Redesigning an antibody Fv against an HPt domain-containing protein

The binder covers a helical surface on an HPt domain-containing protein from a Saprospiraceae bacterium. An acid-rich stretch runs through this surface, with exposed leucines along it and lysine-rich patches nearby. The binder is an antibody Fv, and both chains make contact. Every complex here is a model, and every outcome is a prediction drawn from it, not a measurement.

Target sequence: MEILIDLKLIREIVFRDDQLLKEMLDEWIQDSDLKMNAILEMVKANHTERLFNKIHELKTNFSMIHCPQGIQSCEQIIGFIERQDALDTLELNQLKLILSNVKKQLLNQIEHIK

Starting Fv: VH: EVQLQESGPSLVKPSQTLSLTCSVTGDSRTPDYWSWIRKFPGNKLEYMGYIDSEGDTDYHPSLKSRISITRDTSKNQYYLQLNSVTTEDTATYYCASYKDDVWGAGTTVTVSS VL: DIVLTQSPATLSVTPGDSVSLSCRASQSIDFELHWYQQKSHESPRLLIKYSSRSVSGIPSRFSGSGSGTDFTLSINSVETEDFGMYFCQQNFFPQFTFGGGTKLEIK

The two are predicted to dock like this:
């Protein structure tokens, strides 16, 4: 499955300033990494309320770059939490792989900014 | 430009609590994550944990029972407490800004009677 | 927890030599491996991020490669200021870990 992103919104927020774009994409990557790591820890610690909030935060990050696969993955995990279904490593690994793919695309964008 | 400086005692007795302060100055982009890292004799590095802009922490599992990372945002200071220290806690302690990849100069703490 | 194994533990070279330092992860961390340099009496300094991405202000003689579990830091034509410790680091999994380090020393 191809992981899609669209940076139109971020480019408008930075008024198409390439240096600010680079900084915002770097911040997106770093913030999303830390949120993903926090999610993994909260699952291990069974901190359901904090997990729910953190997943929503990460979903917002994917919305900012218009990544439907990231949004859908977050929504699936939210659904498991709301139904009180057990989360296993499959759902978390899928989210992690989507994030890894997005980061690779963003890093390529950053590298091509002059 | 973000600058970090560690401060605290250089000598702590076994069984006591090690308390260190990280003071942050200069332009700091938010949100950021502040980390504590230590380097043992023999040049091994250990990531101890971090505190984020919302006050959430994450600690190395081997330290979880005796570590605390806290902050005072009004002073722009970040604190490390390590309880029940032993001579194996002798190390150089660094604070670091995760986003800016800026490290403090480090402070060496010796645990000895 | 992810164990990063660096080899060799010590590498003795003459300035002008080209060298490679190895870092192996105990499980895949994709491309999310970073390299740090620490000279005597200095704080660690980021050299390479995300396996192979350049860092502003770092000399071009430093390069990185690899993905999955096997990663390499290369130094083309070592200079006298390059001697010191080199660490790989991962933050792909929540317990961020460092490798044991490689000491680069003058022969």
């Amino acid at each position: 499955m191809e992981i899609l992103i669209d940076l139109k919104l971020i480019r408008e927020i930075v008024f198409r300033d390439d240096q600010l774009l680079k900084e915002m994409l770097d911040e997106w990557i770093q913030d999303s990494d830390l949120k993903m790591n926090a999610i993994l820890e909260m699952v291990k610690a069974n901190h359901t309320e904090r997990l729910f909030n953190k997943i929503h935060e990460l979903k917002t990050n994917f919305s900012m770059i218009h990544c439907p696969q990231g949004i859908q993955s977050c929504e699936q995990i939210i659904g498991f939490i709301e139904r009180q279904d057990a989360l296993d490593t499959l759902e978390l690994n899928q989210l992690k792989l989507i994030l890894s793919n997005v980061k690779k695309q963003l890093l390529n964008q950053i590298e091509h900014i002059k | 430009e973000v600058q970090l400086q560690e401060s605290g005692p250089s000598l702590v007795k076994p069984s006591q609590t090690l308390s260190l302060t990280c003071s942050v100055t200069g332009d700091s982009r938010t949100p950021d994550y502040w980390s504590w890292i230590r380097k043992f004799p023999g040049n091994k590095l250990e990531y101890m944990g971090y505190i984020d802009s919302e006050g959430d922490t994450d600690y190395h599992p081997s330290l979880k029972s005796r570590i605390s990372i806290t902050r005072d945002t009004s002073k722009n200071q970040y604190y490390l407490q390590l309880n029940s220290v032993t001579t194996e806690d002798t190390a150089t302690y660094y604070c670091a800004s995760y986003k800016d990849d800026v490290w403090g100069a480090g402070t060496t703490v010796t645990v000895s009677s | 927890d992810i164990v990063l194994t660096q080899s060799p533990a010590t590498l003795s070279v003459t300035p002008g030599d080209s060298v490679s330092l190895s870092c192996r992860a105990s499980q895949s961390i994709d491309f999310e491996l970073h390299w740090y340099q620490q000279k005597s009496h200095e704080s660690p300094r980021l050299l390479i991020k995300y396996s192979s991405r350049s860092v502003s202000g770092i000399p071009s003689r430093f390069s990185g490669s690899g993905s999955g579990t096997d990663f390499t830091l290369s130094i083309n034509s070592v200079e006298t200021e390059d001697f010191g410790m080199y660490f790989c680091q991962q933050n792909f999994f929540p317990q961020f870990t460092f490798g044991g380090g490689t000491k680069l020393e003058i022969k």

Numbering runs sequentially along each chain and follows no antibody scheme. Binder residues are labelled heavy or light, and all others belong to the target. Each round is compared with the reference, the best design so far, which is initially the starting Fv.

Round 1. The prediction for light F31V is strongly affinity-reducing. In CDR-L1, the phenylalanine lies against target K103, K104 and L107, whereas the valine variant cannot be placed reliably on the target. Lysine stems and a leucine make a good bed for a ring, and valine is probably too short to cover it.

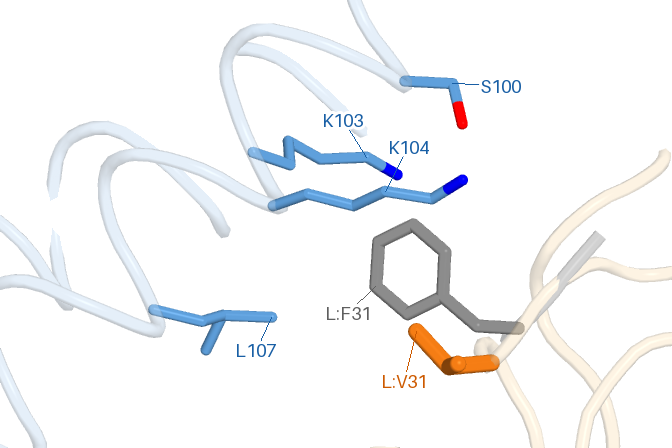
Light F31V beside target S100, K103, K104 and L107, with the old side chain gray, the new one orange and target residues blue. In every panel, a dashed line is a polar contact in that particular model; the discussion ignores those that don't recur across predictions.

Round 2. With light N91K, the binder is expected to bind about as tightly as the reference. This CDR-L3 asparagine only grazes target N37, and the lysine finds no lasting partner. There seems little to lose or gain, and the substitution is not kept.

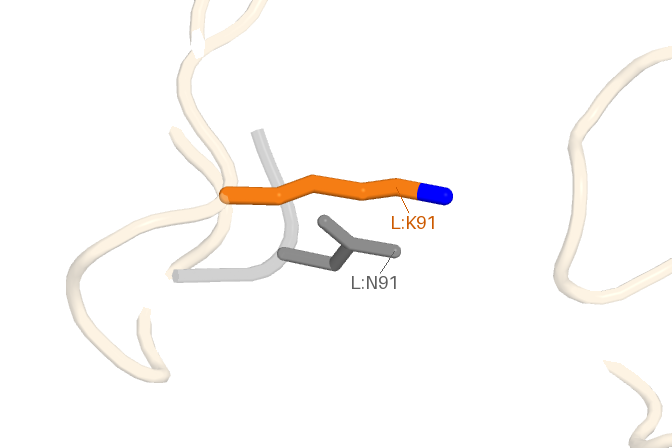
Light N91K, with no target residue near enough to draw.

Round 3. Under light F92L, interaction with the target is predicted to be disfavoured. The CDR-L3 phenylalanine rests on target K96 and hydrogen-bonds to it through the backbone, while leucine merely brushes N37. Across the interface, heavy D52 replaces heavy E54 in pairing with K54. A broad ring probably supports K96 better, and the phenylalanine stays.

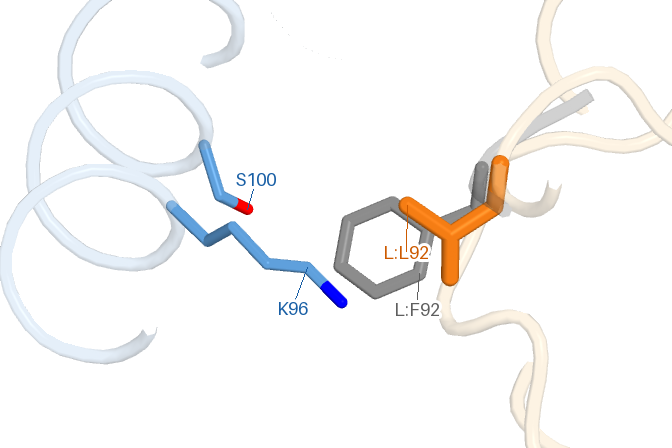
Light F92L with target K96 and S100.

Round 4. Heavy Y33L/light E32L is modelled as strongly affinity-reducing. The CDR-H1 tyrosine hydrogen-bonds to target D31 and covers L34, and the CDR-L1 glutamate pairs with K103, though close to acidic D33. Leucines can supply neither polar interaction, and no convincing complex emerges. Either substitution could be responsible.

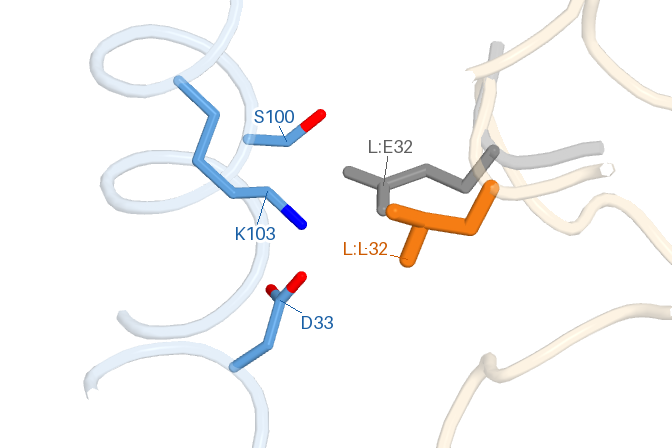
Light E32L, laid onto the reference pose, with target D33, S100 and K103.

Round 5. With heavy K99Y, binding is expected to be about as tight as before. The CDR-H3 lysine leans on target Q30 and makes a backbone hydrogen bond to it. Tyrosine lies across Q30 and L34 and bonds to D33 instead. This looks like an even trade, and the reference stands.

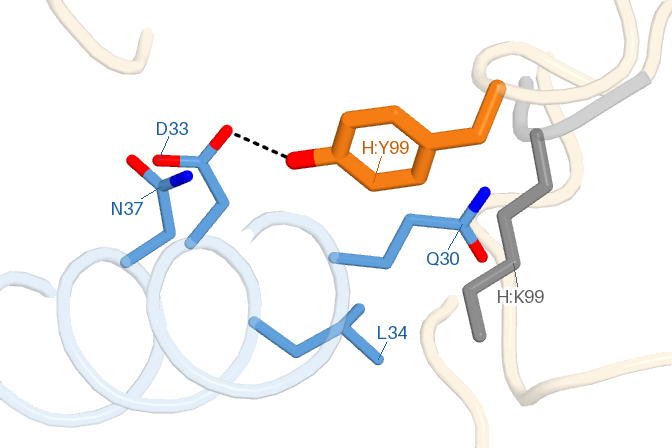
Heavy K99Y with target Q30, D33, L34 and N37, the old binder laid onto the new pose.

Round 6. Under heavy K99N/light F92W, the computed interaction is essentially unaffected. The asparagine hardly reaches target Q30, while the tryptophan keeps the K96 contacts and spreads onto L97 and S100. Heavy Y50 also gains L34, and heavy E54 loses its salt bridge to K54. Gains and losses may cancel, and neither substitution is adopted here.

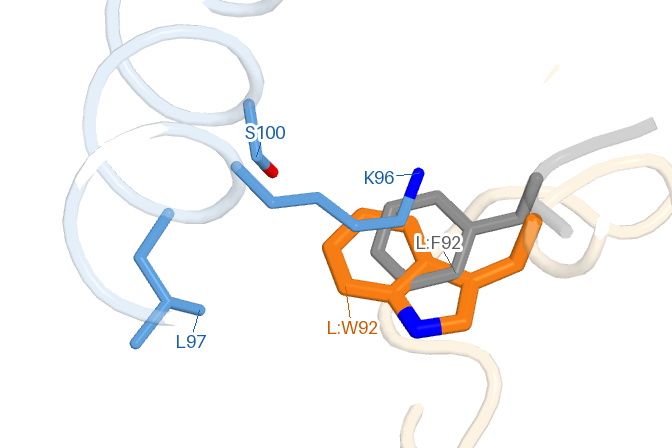
Light F92W with target K96, L97 and S100.

Round 7. The prediction for heavy D58S/light P94D is roughly affinity-neutral. The CDR-H2 serine removes a negative charge beside target E41, but the CDR-L3 aspartate brings another close to it, while exchanging the proline's N37 contact for a salt bridge to K44. Other light-chain contacts rearrange, and light F92 loses K96. One repulsion may simply replace another, so the reference is unchanged.

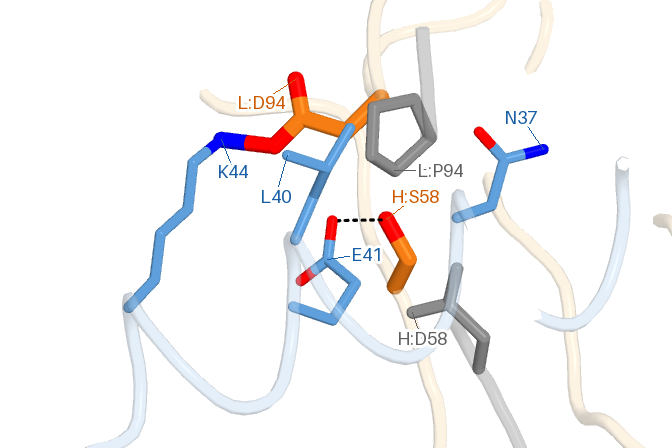
Light P94D and heavy D58S with target N37, L40, E41 and K44.

Round 8. With heavy Y33R/light D30I, the binder is expected to bind far less tightly. The original residues hydrogen-bond to target D31 and S100, respectively, and the variant has no dependable binding mode. Arginine might seem suited to the nearby acids, but it may not replace a ring over L34. Its effect cannot be separated from the isoleucine's.

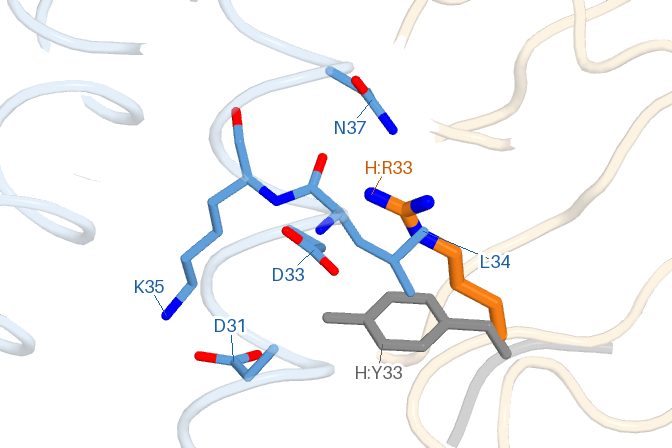
Heavy Y33R, laid onto the reference pose, with target D31, D33, L34, K35 and N37.

Round 9. Under heavy D58I, interaction with the target is predicted to be favoured. The aspartate sits against target E41, acid against acid, whereas isoleucine contacts both E41 and N37 without a charge. Heavy Y50 also settles onto L34, and heavy D52 pairs with K54. Relieved repulsion plus added packing is the likely explanation, and this variant becomes the reference.

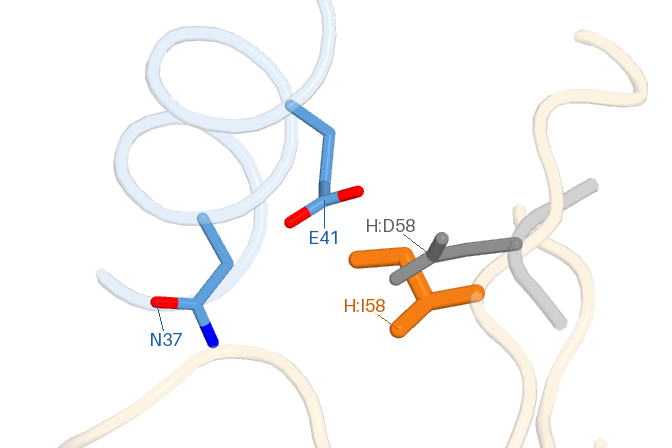
Heavy D58I with target N37 and E41.

Round 10. Heavy D56Y/light F92W is modelled as affinity-enhancing. The CDR-H2 aspartate's salt bridges to target R50 and K54 give way to a ring lying across E41, M42, H47 and R50, with a hydrogen bond to H47. The tryptophan holds K96 and adds S100. The extra covered surface apparently outweighs several lost contacts, including the bond from heavy Y33 to target D31. Both substitutions carry forward, with neither credited alone.

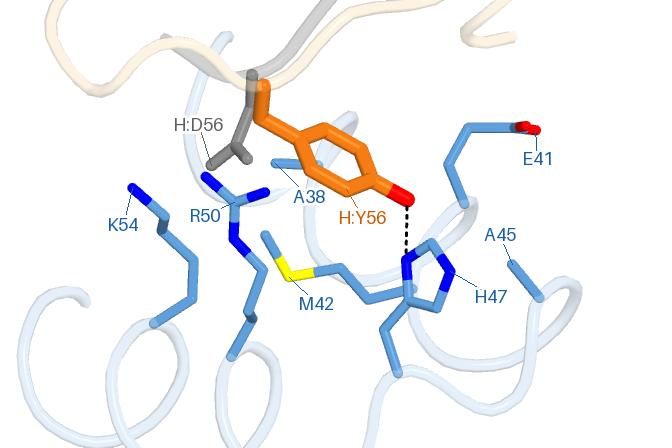
Heavy D56Y with target E41, M42, H47, R50 and K54.

Round 11. With heavy E54D/light E32H, the binder is expected to bind more tightly. The shorter CDR-H2 acid still pairs with target K54 and still lies near E57. Histidine replaces the salt bridge to K103 with a hydrogen bond and packing, and removes a negative charge beside D33. That relief may help, as may new contacts from light N91 to N37 and light F96 to L34. The pair enters the reference together.

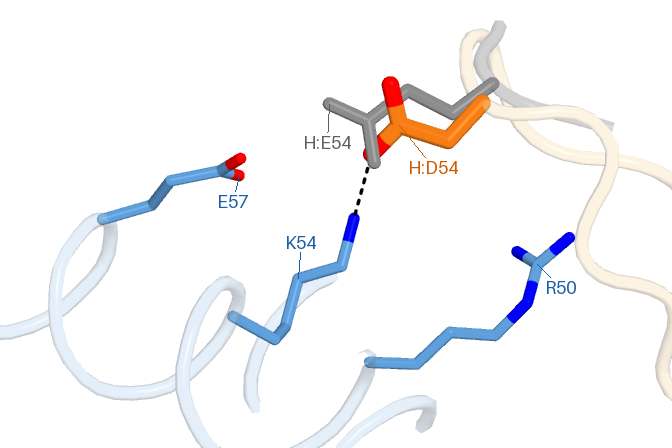
Heavy E54D with target R50, K54 and E57.

Round 12. Under heavy Y56T/Y98F, the computed interaction is disfavoured. Threonine touches target A38 and M42 and hydrogen-bonds to R50, but gives up H47. In CDR-H3, phenylalanine covers L34 just as tyrosine does. The lost H47 contact could matter, although heavy R29 also loses its salt bridge to E27, and neither substitution is tested alone.

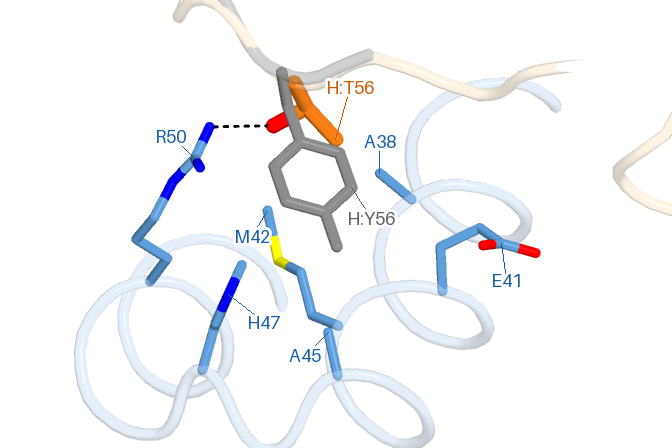
Heavy Y56T with target A38, M42, H47 and R50.

Round 13. The prediction for heavy Y33W/light D30T is strongly affinity-reducing. The Fv shifts on the target: tryptophan meets L9 and E12 instead of L34, and threonine meets E27 instead of bonding to S100. The indole may be too bulky for the original seat, or the lost hydrogen bond may help set the orientation.

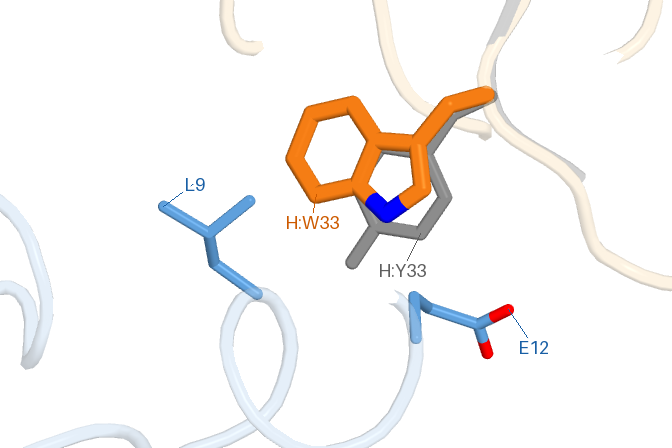
Heavy Y33W with target L9 and E12, the old binder laid onto the new pose.

Round 14. With heavy Y56W/light D30S/light F31W, binding is expected to be much weaker. Heavy W56 loses target H47 and light S30 scarcely reaches S100, although light W31 keeps the phenylalanine's partners and bonds to S100 itself. Salt bridges from heavy R29 and heavy D52 also disappear. Larger rings may disturb the wider fit, but three simultaneous changes leave the cause open.

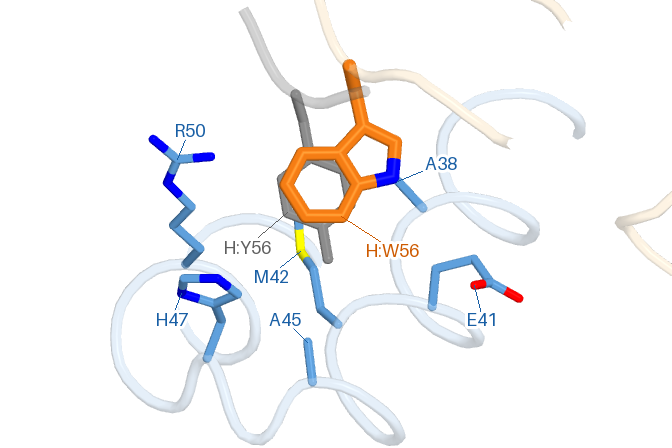
Heavy Y56W with target A38, M42, H47 and R50.

Round 15. Under heavy Y56E/light Y50M, interaction is predicted to be strongly disfavoured. Glutamate forms a salt bridge to target R50 but loses H47. The CDR-L2 tyrosine rests on I29 and L107 and hydrogen-bonds to D33, whereas methionine only skims all three. One new charge pair apparently cannot repay the loss of two well-seated tyrosines.

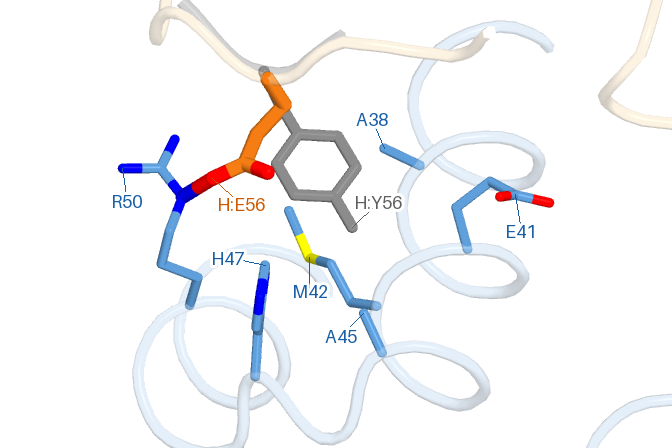
Heavy Y56E with target M42, H47 and R50.

Round 16. Heavy T30N/light F31D is modelled as affinity-reducing. The CDR-H1 threonine has only a glancing contact with target E27 to lose, while the phenylalanine gives up K103, K104 and L107. Neither replacement finds a stable partner, even with lysines near the aspartate. This agrees with round 1 in suggesting that the patch needs packing.

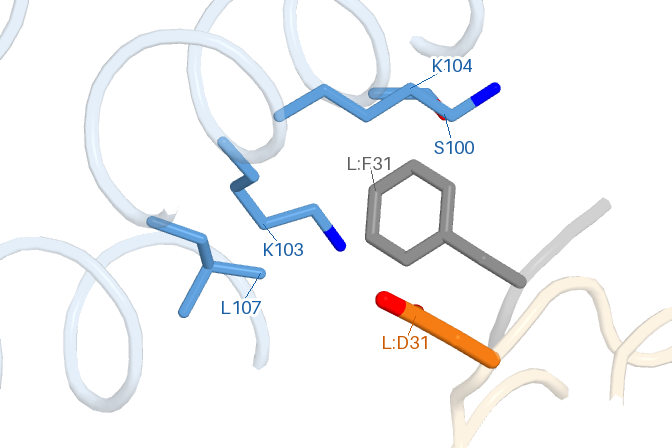
Light F31D with target S100, K103, K104 and L107.

Round 17. With heavy Y50Q/light Y50K/light F96V, the binder is expected to bind far less tightly. Three rings go at once: heavy Y50 at the fringe of target L34 and N37, light Y50 on I29, D33 and L107, and light F96 on L34. Lost aromatic packing is a plausible cause, but the variant's placement is too uncertain to show new contacts.

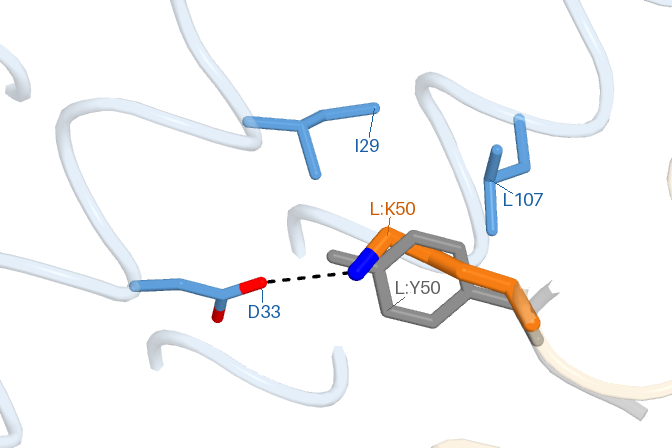
Light Y50K with target I29, D33 and L107.

Round 18. Under heavy D52S/heavy Y56D/light F93W, the computed interaction is favoured. Serine gives up a salt bridge to target K54 and sits against L34, while the restored aspartate trades the tyrosine's M42 and H47 contacts for salt bridges to R50 and K54. The CDR-L3 tryptophan presses on L40 and K96, where phenylalanine makes only faint contacts. Heavy D54 gains K35, though heavy R29 and heavy K99 lose salt bridges. Removing one acid may help the loop accommodate another, but the contributions are not separated. All three are kept.

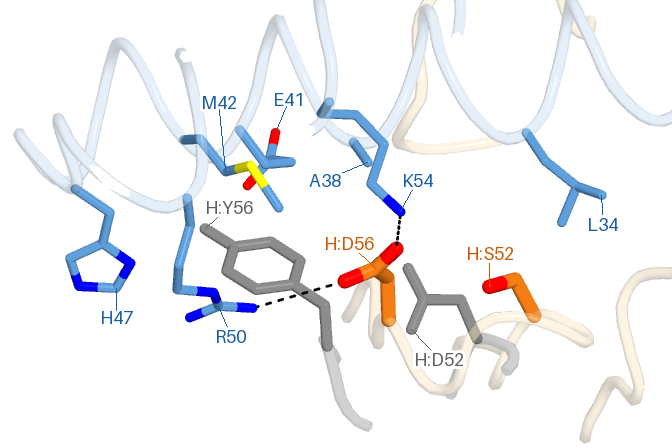
Heavy Y56D and heavy D52S with target L34, A38, M42, H47, R50 and K54.

The round 18 design is the best overall and is predicted to bind far better than the start, with a confidently modelled interface. Its net substitutions are heavy D52S/E54D/D58I and light E32H/F92W/F93W.

Final Fv: VH: EVQLQESGPSLVKPSQTLSLTCSVTGDSRTPDYWSWIRKFPGNKLEYMGYISSDGDTIYHPSLKSRISITRDTSKNQYYLQLNSVTTEDTATYYCASYKDDVWGAGTTVTVSS VL: DIVLTQSPATLSVTPGDSVSLSCRASQSIDFHLHWYQQKSHESPRLLIKYSSRSVSGIPSRFSGSGSGTDFTLSINSVETEDFGMYFCQQNWWPQFTFGGGTKLEIK

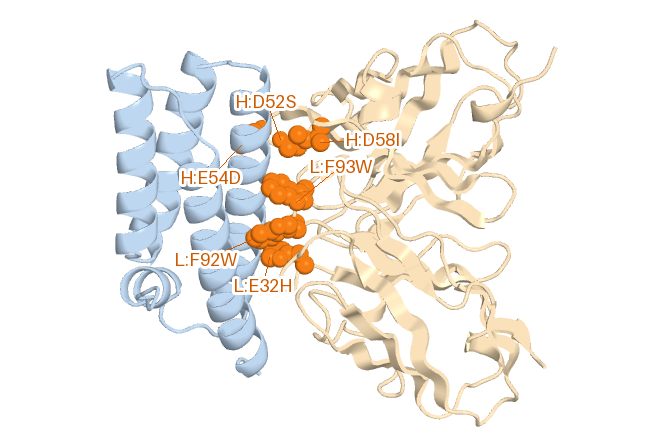
The whole final complex, target pale blue and binder pale orange, with side chains that differ from the start as orange spheres.

On the heavy chain, the predictions favour acids facing the target's basic residues and an uncharged side chain facing its E41. Heavy D54 and heavy D56 together engage K35, R50 and K54, with a small serine at heavy 52 alongside. Tyrosine also serves at heavy 56 in a different context. Isoleucine at heavy 58 is the only gain shown by a single substitution. Heavy Y33 is best left over L34, since every variant replacing it fares far worse, though each carries a second change.

On the light chain, they favour rings laid against lysine stems and leucines: light F31 by K104, light H32 on K103, light Y50 on L107, and tryptophans at light 92 and 93 around K96. Light D30 and light R53 add polar contacts to S100 and to N108 and E111, respectively. The models argue against putting acids beside target E41 or D33, and against exchanging these light-chain rings for aliphatic or charged side chains. Bulk is no general remedy either, as tryptophan at heavy 33, heavy 56 or light 31 appears only in variants predicted to bind much more weakly.